# Mutating a minibinder against a Pararhodospirillum protein

The target is a putative restriction endonuclease domain-containing protein from Pararhodospirillum.

Target sequence: MEAGMRVMSSPIRPQSWSWAEFVSYADSVQERAEFIDGLPVLQAAGTREHAQAVLGTATSLRVSLENTGCTAVTDGVWLRVGEDRFLPDVMVLPAGEPADGAREVTEALMIAEVMSGSTELRDRGRKWVAYRRLPSLRAYLLIDTVNHHVELFTQRKEAWSVVFLEEYHSITLPWPAEVTLPVHLLLGLSG

Starting minibinder: MKEEVVEYRGVIPTSEGLDKAYEVVDSLKAEYLAKGFERENISMEIEMDDEEMAFHITARVYKD

A model of the two together, with the target as the first chain:
């Protein structure tokens, strides 16, 4: 008869991590990871097209916002939403940024994600639900490098809407400055 | 100035999911392209009305 620790299928221990445990793990494996539902989620390496779109998007935003005090950043700084920490491909941070050396931020005016093809539905549903909880968020970009499409989510009067853009369109936003972003540049295309 | 020649407005309950609204958008876009409209003249929008629990779909097509 096996006695003692017999409660067979019962939970052994909560599997969630503390934030401190996660940070120690992330530093030790030198991998980019998100922290979702108390667990590390590793990011897969992207394709060349993904990297080119991230660069194109970040560069376009940096140039367009240069005199606003807002900054564009790429992944590597965690975005905190509740207890979760995400690594969006590109973020626009409000003026008055976090202190130098900060590893996470709690506000983003804009988030851009470059879609990885077969995970499009998951990205649209899961991350959108999380990101819209940020009071600071005004725009969310989904960049599809496979089909050369961009989906722009904007908030107006507490309602969100999404518009669908082709590579020959431009995005025009009135804030934080009047910004025009050619979609082909967001896609990382040479024009 | 471009002239608007088509306007579609539709409503889908949010209980059907955002994916359903996307299917409608894709279907409308395919229909307009089949009718010979240029991609750059087709505008699609989904507005998410949390108060009425509805997705409002608007499609507009313009003529050069």
């Amino acid at each position: 008869m096996e006695a003692g620790m017999r409660v067979m299928s019962s939970p052994i221990r909560p599997q969630s991590w503390s934030w401190a445990e996660f940070v120690s793990y992330a530093d030790s494996v030198q991998e980019r990871a998100e922290f979702i539902d108390g667990l590390p989620v590793l990011q897969a390496a992207g394709t060349r097209e993904h990297a080119q779109a991230v660069l194109g998007t970040a560069t376009s935003l940096r140039v367009s916002l240069e005199n606003t005090g807002c900054t564009a950043v790429t992944d590597g700084v965690w975005l905190r939403v509740g207890e979760d920490r995400f690594l969006p491909d590109v973020m626009v941070l409000p003026a008055g940024e976090p202190a130098d050396g900060a590893r996470e931020v709690t506000e983003a005016l804009m988030i851009a994600e470059v879609m990885s093809g077969s995970t499009e539905l998951r990205d649209r549903g899961r991350k959108w639900v999380a990101y819209r909880r940020l009071p600071s968020l005004r725009a969310y970009l989904l960049i599809d490098t496979v089909n050369h499409h961009v989906e722009l989510f904007t908030q107006r009067k507490e309602a969100w809407s999404v518009v669908f853009l082709e590579e020959y369109h431009s995005i025009t936003l009135p804030w934080p400055a009047e910004v025009t972003l050619p979609v082909h540049l967001l896609l990382g295309l040479s024009g | 100035m471009k002239e608007e020649v088509v306007e579609y407005r539709g409503v889908i309950p949010t209980s059907e999911g955002l994916d359903k609204a996307y299917e409608v958008v894709d279907s409308l876009k395919a229909e307009y392209l089949a009718k010979g409209f240029e991609r750059e003249n087709i505008s699609m929008e989904i507005e998410m009305d949390d108060e009425e629990m509805a997705f409002h779909i608007t499609a507009r097509v313009y003529k050069d």

All structures here are computer models, and each mutation's effect on binding is predicted from them rather than measured.

## V25P

Val25, in the binder's first helix, rests against the target's Phe164. Replacing it with proline gives a far poorer predicted binder, with no reliable placement on the target. Proline cannot donate the backbone hydrogen bond a helix needs, so it probably distorts this one. The starting sequence remains the working design.

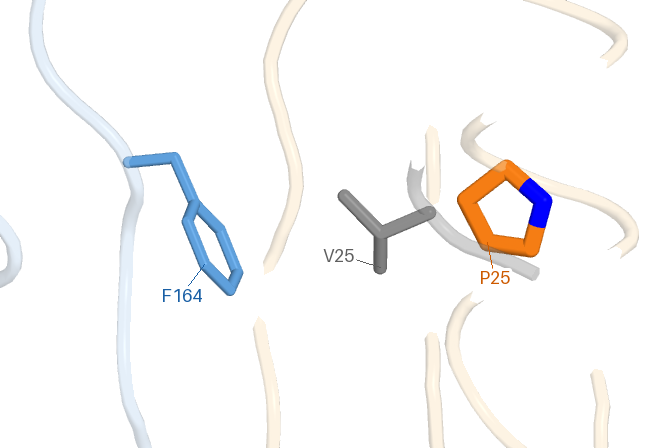
V25P laid onto the earlier design's pose, with the old side chain in gray, the new one in orange and target Phe164 in blue. In every panel, a dashed line is a polar contact in that particular model; a bond that most other predictions lack is treated as absent in the text.

## E47K

On the binder's second strand, Glu47 only grazes target Ala159, Trp160 and Ser161. With lysine here, predicted binding is essentially unchanged. Lysine just brushes Trp160 and Ser161, so neither charge seems to contribute much, and the mutation is not kept.

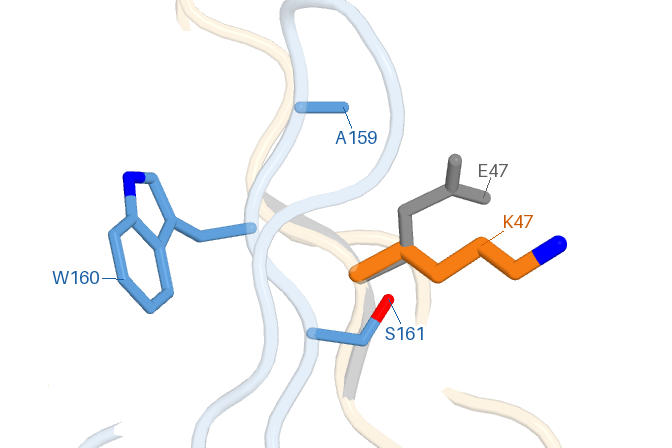
E47K beside target Ala159, Trp160 and Ser161.

## E47L

This variant turns the same loosely engaged Glu47 into leucine. It is a better predicted binder and becomes the working design. Leu47 settles against target Ser161, which suggests that a nonpolar side chain covers this part of the target's strand better than a flexible, charged one.

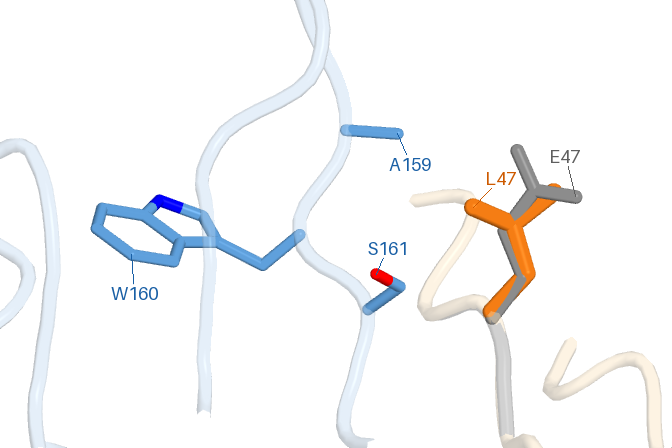
E47L beside target Ala159, Trp160 and Ser161.

## Y22Q

Tyr22, in the binder's first helix, lies against target Arg124, Glu151 and Phe164 and hydrogen-bonds to Glu151. Glutamine in its place makes a much poorer predicted binder.

Gln22 touches target Phe153 instead of those partners. Binder Glu40 also loses its hold on target Tyr168, and binder Glu45 parts from target Val163. Glutamine can form hydrogen bonds, but it likely cannot replace the tyrosine's reach and broad aromatic face.

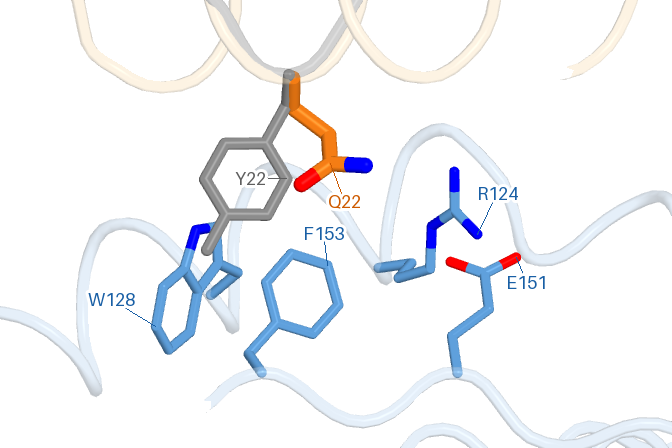
Y22Q with target Arg124, Trp128, Glu151 and Phe153, the old binder laid onto the new pose.

## I46T

Ile46, on the binder's second strand, forms a backbone hydrogen bond with target Val162 while its side chain nestles against Val162 and Phe164. The threonine variant is a far poorer predicted binder, and its model finds no dependable pose. Threonine branches like isoleucine but is smaller and carries a hydroxyl, probably a bad match for this hydrophobic patch.

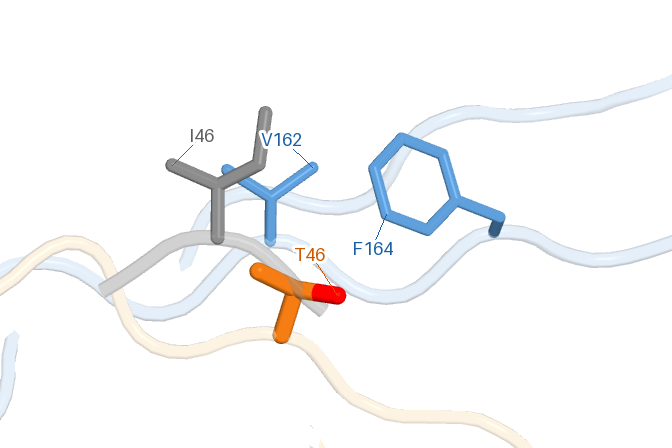
I46T with target Val162 and Phe164.

## I46F

Here phenylalanine takes Ile46's place against target Val162 and Phe164. The result is a poorer predicted binder.

Phe46 keeps both partners and the backbone bond. Elsewhere, binder Lys29 gains a salt bridge to target Glu166 and binder Asp50 a backbone bond to target Glu158, while binder Glu45 loses its bridge to target Arg156 and its packing against Ser161. The bulky ring may nudge the strand out of its preferred fit.

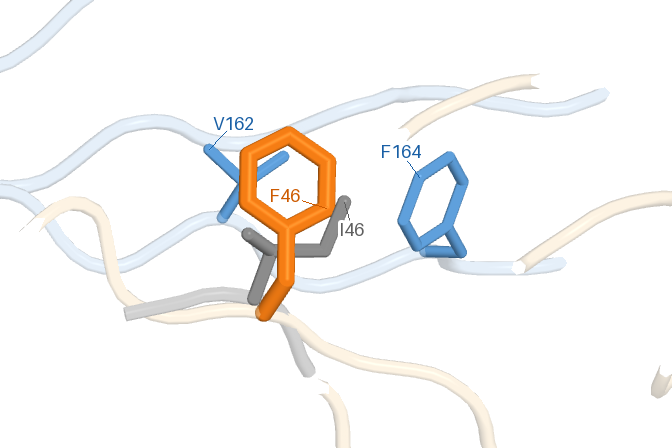
I46F with target Val162 and Phe164.

## I46V

Valine trims a carbon from Ile46 where it meets target Val162 and Phe164. This too is a poorer predicted binder, so isoleucine stays. Val46 retains the same contacts, and binder Glu45 gains a hydrogen bond to target Ser161, so the contacts alone don't explain the drop. Valine may simply fill the space less completely.

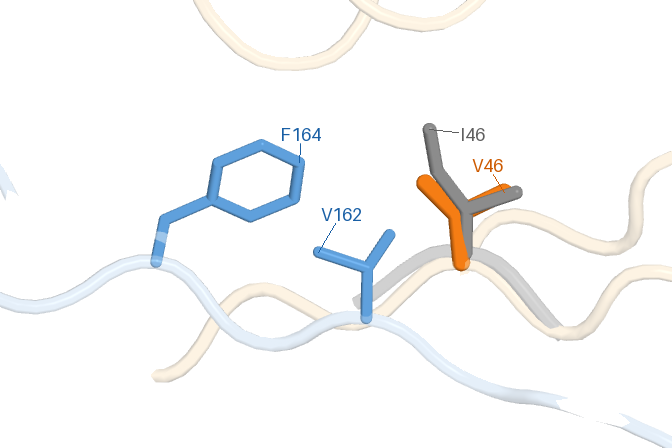
I46V with target Val162 and Phe164.

## L18S

Leu18, in the binder's first helix, makes glancing contact with target Trp128. Changing it to serine yields neither a better nor a poorer predicted binder, and the working design keeps leucine.

Ser18 has no lasting target contact. The binder gains polar links from Lys29 to target Glu166 and from Glu45 to target Ser161, but loses packing against target Trp128, Ser161 and Val162. These changes may offset one another.

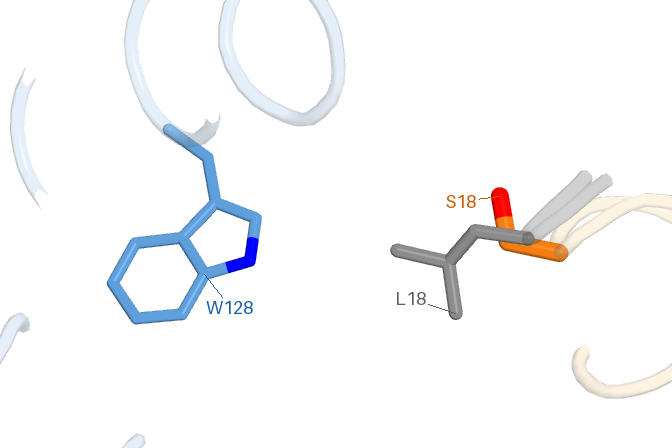
L18S near target Trp128.

## M48L

Met48, on the binder's second strand, reaches among target Trp128, Phe153, Trp160 and Val162, and its backbone hydrogen-bonds to that of Trp160. Swapping in leucine produces a poorer predicted binder.

Leu48 keeps the backbone bond, but its side chain meets only Trp128. Binder Leu18 now leans on that tryptophan too, and binder Glu45 trades packing for a hydrogen bond at target Ser161. Leucine's shape seems to leave much of the hydrophobic cluster uncovered.

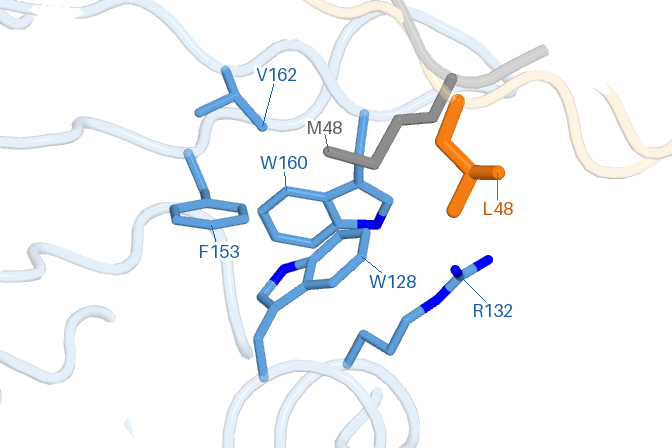
M48L among target Trp128, Arg132, Phe153, Trp160 and Val162.

## E45R

In the working design, Glu45 on the second strand forms a salt bridge with target Arg156 and lies against Ser161 and Val163. Reversing its charge with arginine leaves a poorer predicted binder. Arg45 hydrogen-bonds to Ser161 and still touches Val163, but the salt bridge is gone. That loss, with a positive charge now near Arg156, is the likely cost.

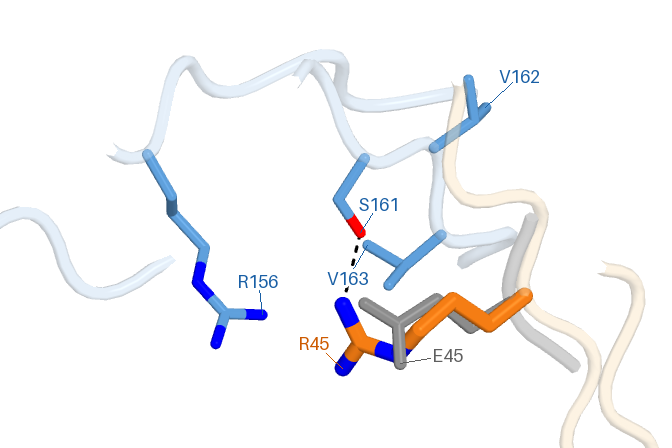
E45R with target Arg156, Ser161, Val162 and Val163.

## M48I

Isoleucine now replaces Met48, the binder residue that contacts target Trp128, Phe153, Trp160 and Val162. This variant is a better predicted binder, and M48I joins E47L in the working design.

Ile48 gives up Phe153 but holds Trp128, Trp160, Val162 and the backbone bond. Binder Glu45 makes the same trade at target Ser161 as in M48L, so that is unlikely to explain the gain. Isoleucine branches next to the backbone, which suits a strand, and it may cover the cluster more rigidly than methionine and more fully than leucine.

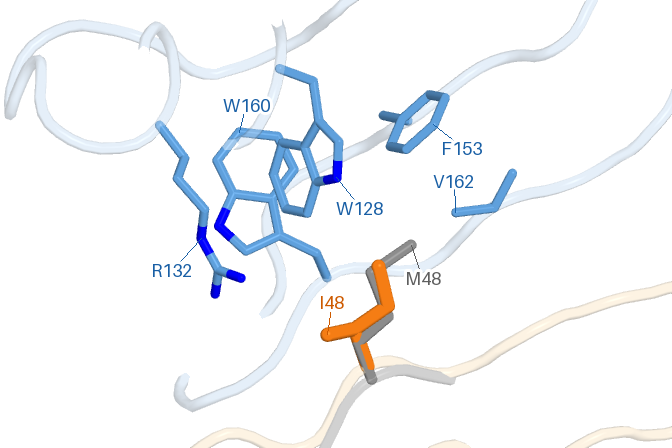
M48I among target Trp128, Arg132, Phe153, Trp160 and Val162.

## E40Y

Glu40, in a binder loop, touches target Tyr168 and shares a backbone hydrogen bond with it. The tyrosine variant is a comparable predicted binder and is not carried forward.

Tyr40 hydrogen-bonds to target Glu166, and the pose shifts. Binder Leu18, Asp26 and Ile42 pick up target Phe153, Arg124 and Phe164, respectively. Meanwhile the binder loses Arg39's salt bridge to target Glu166, Glu45's contact with target Val163 and Ile46's backbone bond to target Val162. The exchange appears roughly even.

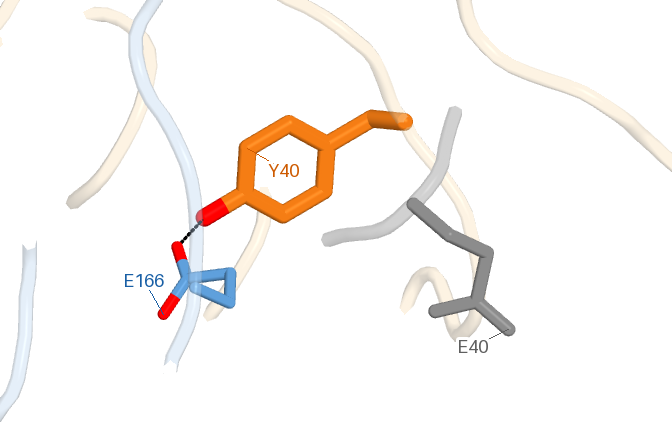
E40Y with target Glu166, the old binder laid onto the new pose.

## R39K

Arg39, in the same binder loop, forms salt bridges with target Glu166 and Glu167. Lysine here leaves predicted binding about where it was, so arginine stays. Lys39 loses the bridges and only skims target Tyr168. They evidently add little in the model, perhaps because water competes for these charges.

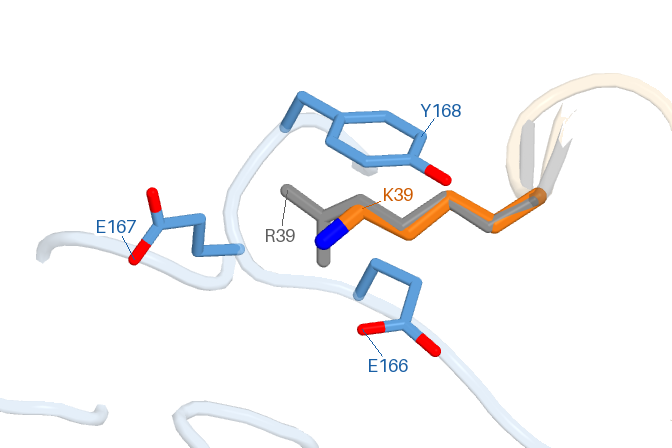
R39K near target Glu166, Glu167 and Tyr168.

## V24I

Val24 sits in the binder's first helix without consistent target contact. Enlarging it to isoleucine gives an equivalent predicted binder, and the working design stands. Ile24 doesn't engage the target either, which probably explains why.

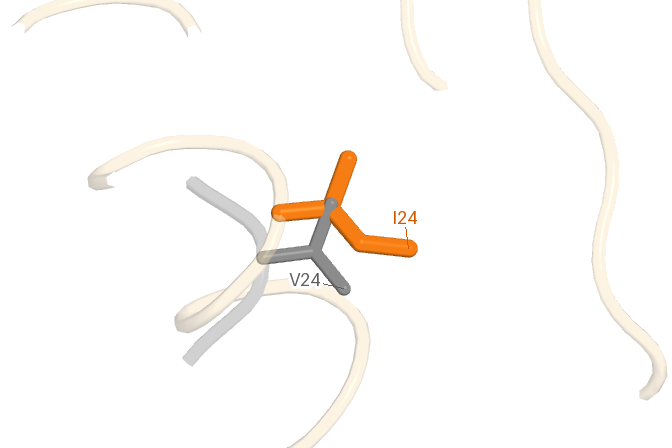
V24I, with no target residue close enough to be drawn.

## M44L

Met44, on the binder's second strand, presses against target Phe164. With leucine instead, the variant is about as good a predicted binder, and it is not adopted. Leu44 only lightly touches target Val162, Val163 and Phe164, and binder Ile48 loses contact with target Trp128. Other binder residues around Phe164 may make up for the looser fit.

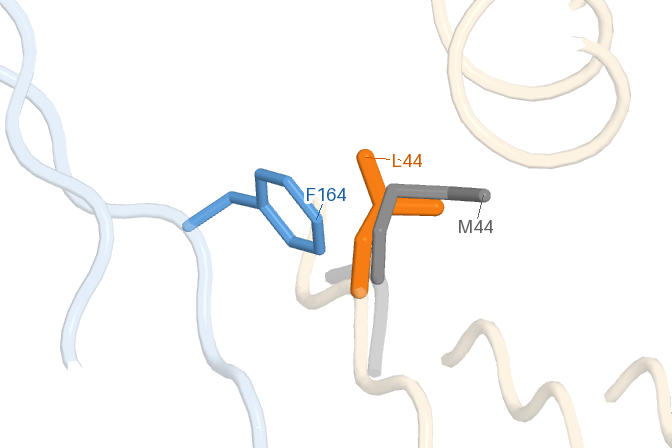
M44L beside target Phe164.

## L47R

Leu47, on the binder's second strand, now covers target Ala159 and Ser161. Mutating it to arginine gives a poorer predicted binder.

Arg47 makes only faint contact with target Trp160 and Ser161. Binder Glu45 loses its salt bridge to target Arg156, and binder Ile46 and Ile48 slip off target Val162, although binder Leu18 gains target Phe153. Like glutamate and lysine, arginine seems unable to sit as snugly here as leucine.

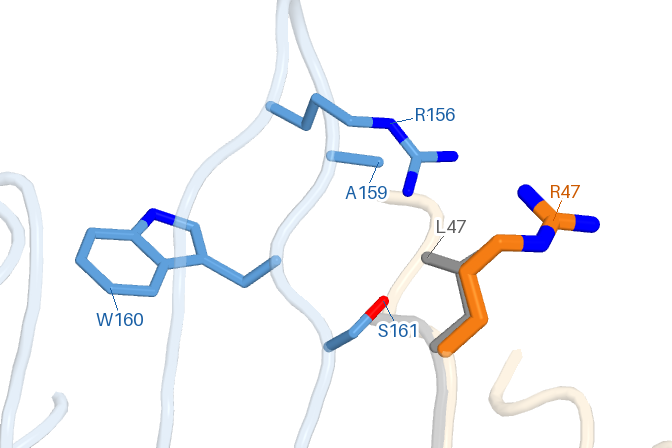
L47R with target Arg156, Ala159, Trp160 and Ser161.

## The final design: E47L and M48I

The best design overall carries E47L and M48I, and it is a far better predicted binder than the starting sequence.

Final sequence: MKEEVVEYRGVIPTSEGLDKAYEVVDSLKAEYLAKGFERENISMEILIDDEEMAFHITARVYKD

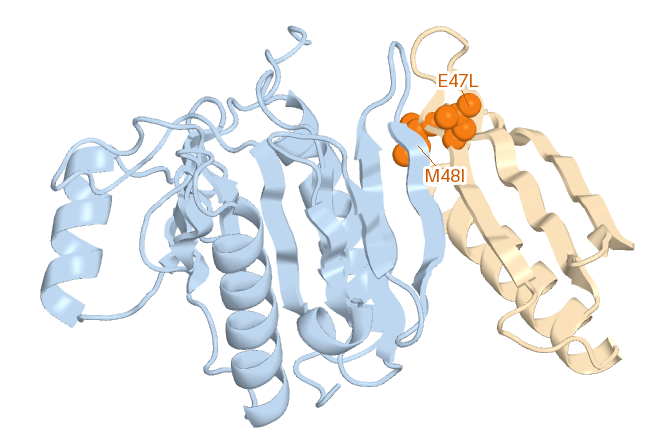
The final complex, with the target in pale blue, the binder in pale orange and the side chains changed by E47L and M48I as orange spheres.

## What this target wants from a binder

In the confidently modelled final interface, the binder's second strand pairs with the target's backbone at Trp160 and Val162. Along that strand, the predictions favor isoleucine at 46, against target Val162 and Phe164, and at 48, against target Trp128, Trp160 and Val162. They also favor nonpolar leucine at 47, over target Ala159 and Ser161, and acidic glutamate at 45, facing target Arg156.

In the binder's first helix, they favor aromatic Tyr22, hydrogen-bonded to target Glu151, which joins binder Val25 in covering target Phe164. Binder positions 18, 24, 39, 40 and 44 each tolerate the one substitution tried.

The predictions argue against proline at binder position 25, glutamine at 22, a positive charge at 45 and either charge at 47. Being hydrophobic is not enough at 46 or 48: valine or phenylalanine at the first and leucine at the second all weaken predicted binding, so size and branching appear to matter too.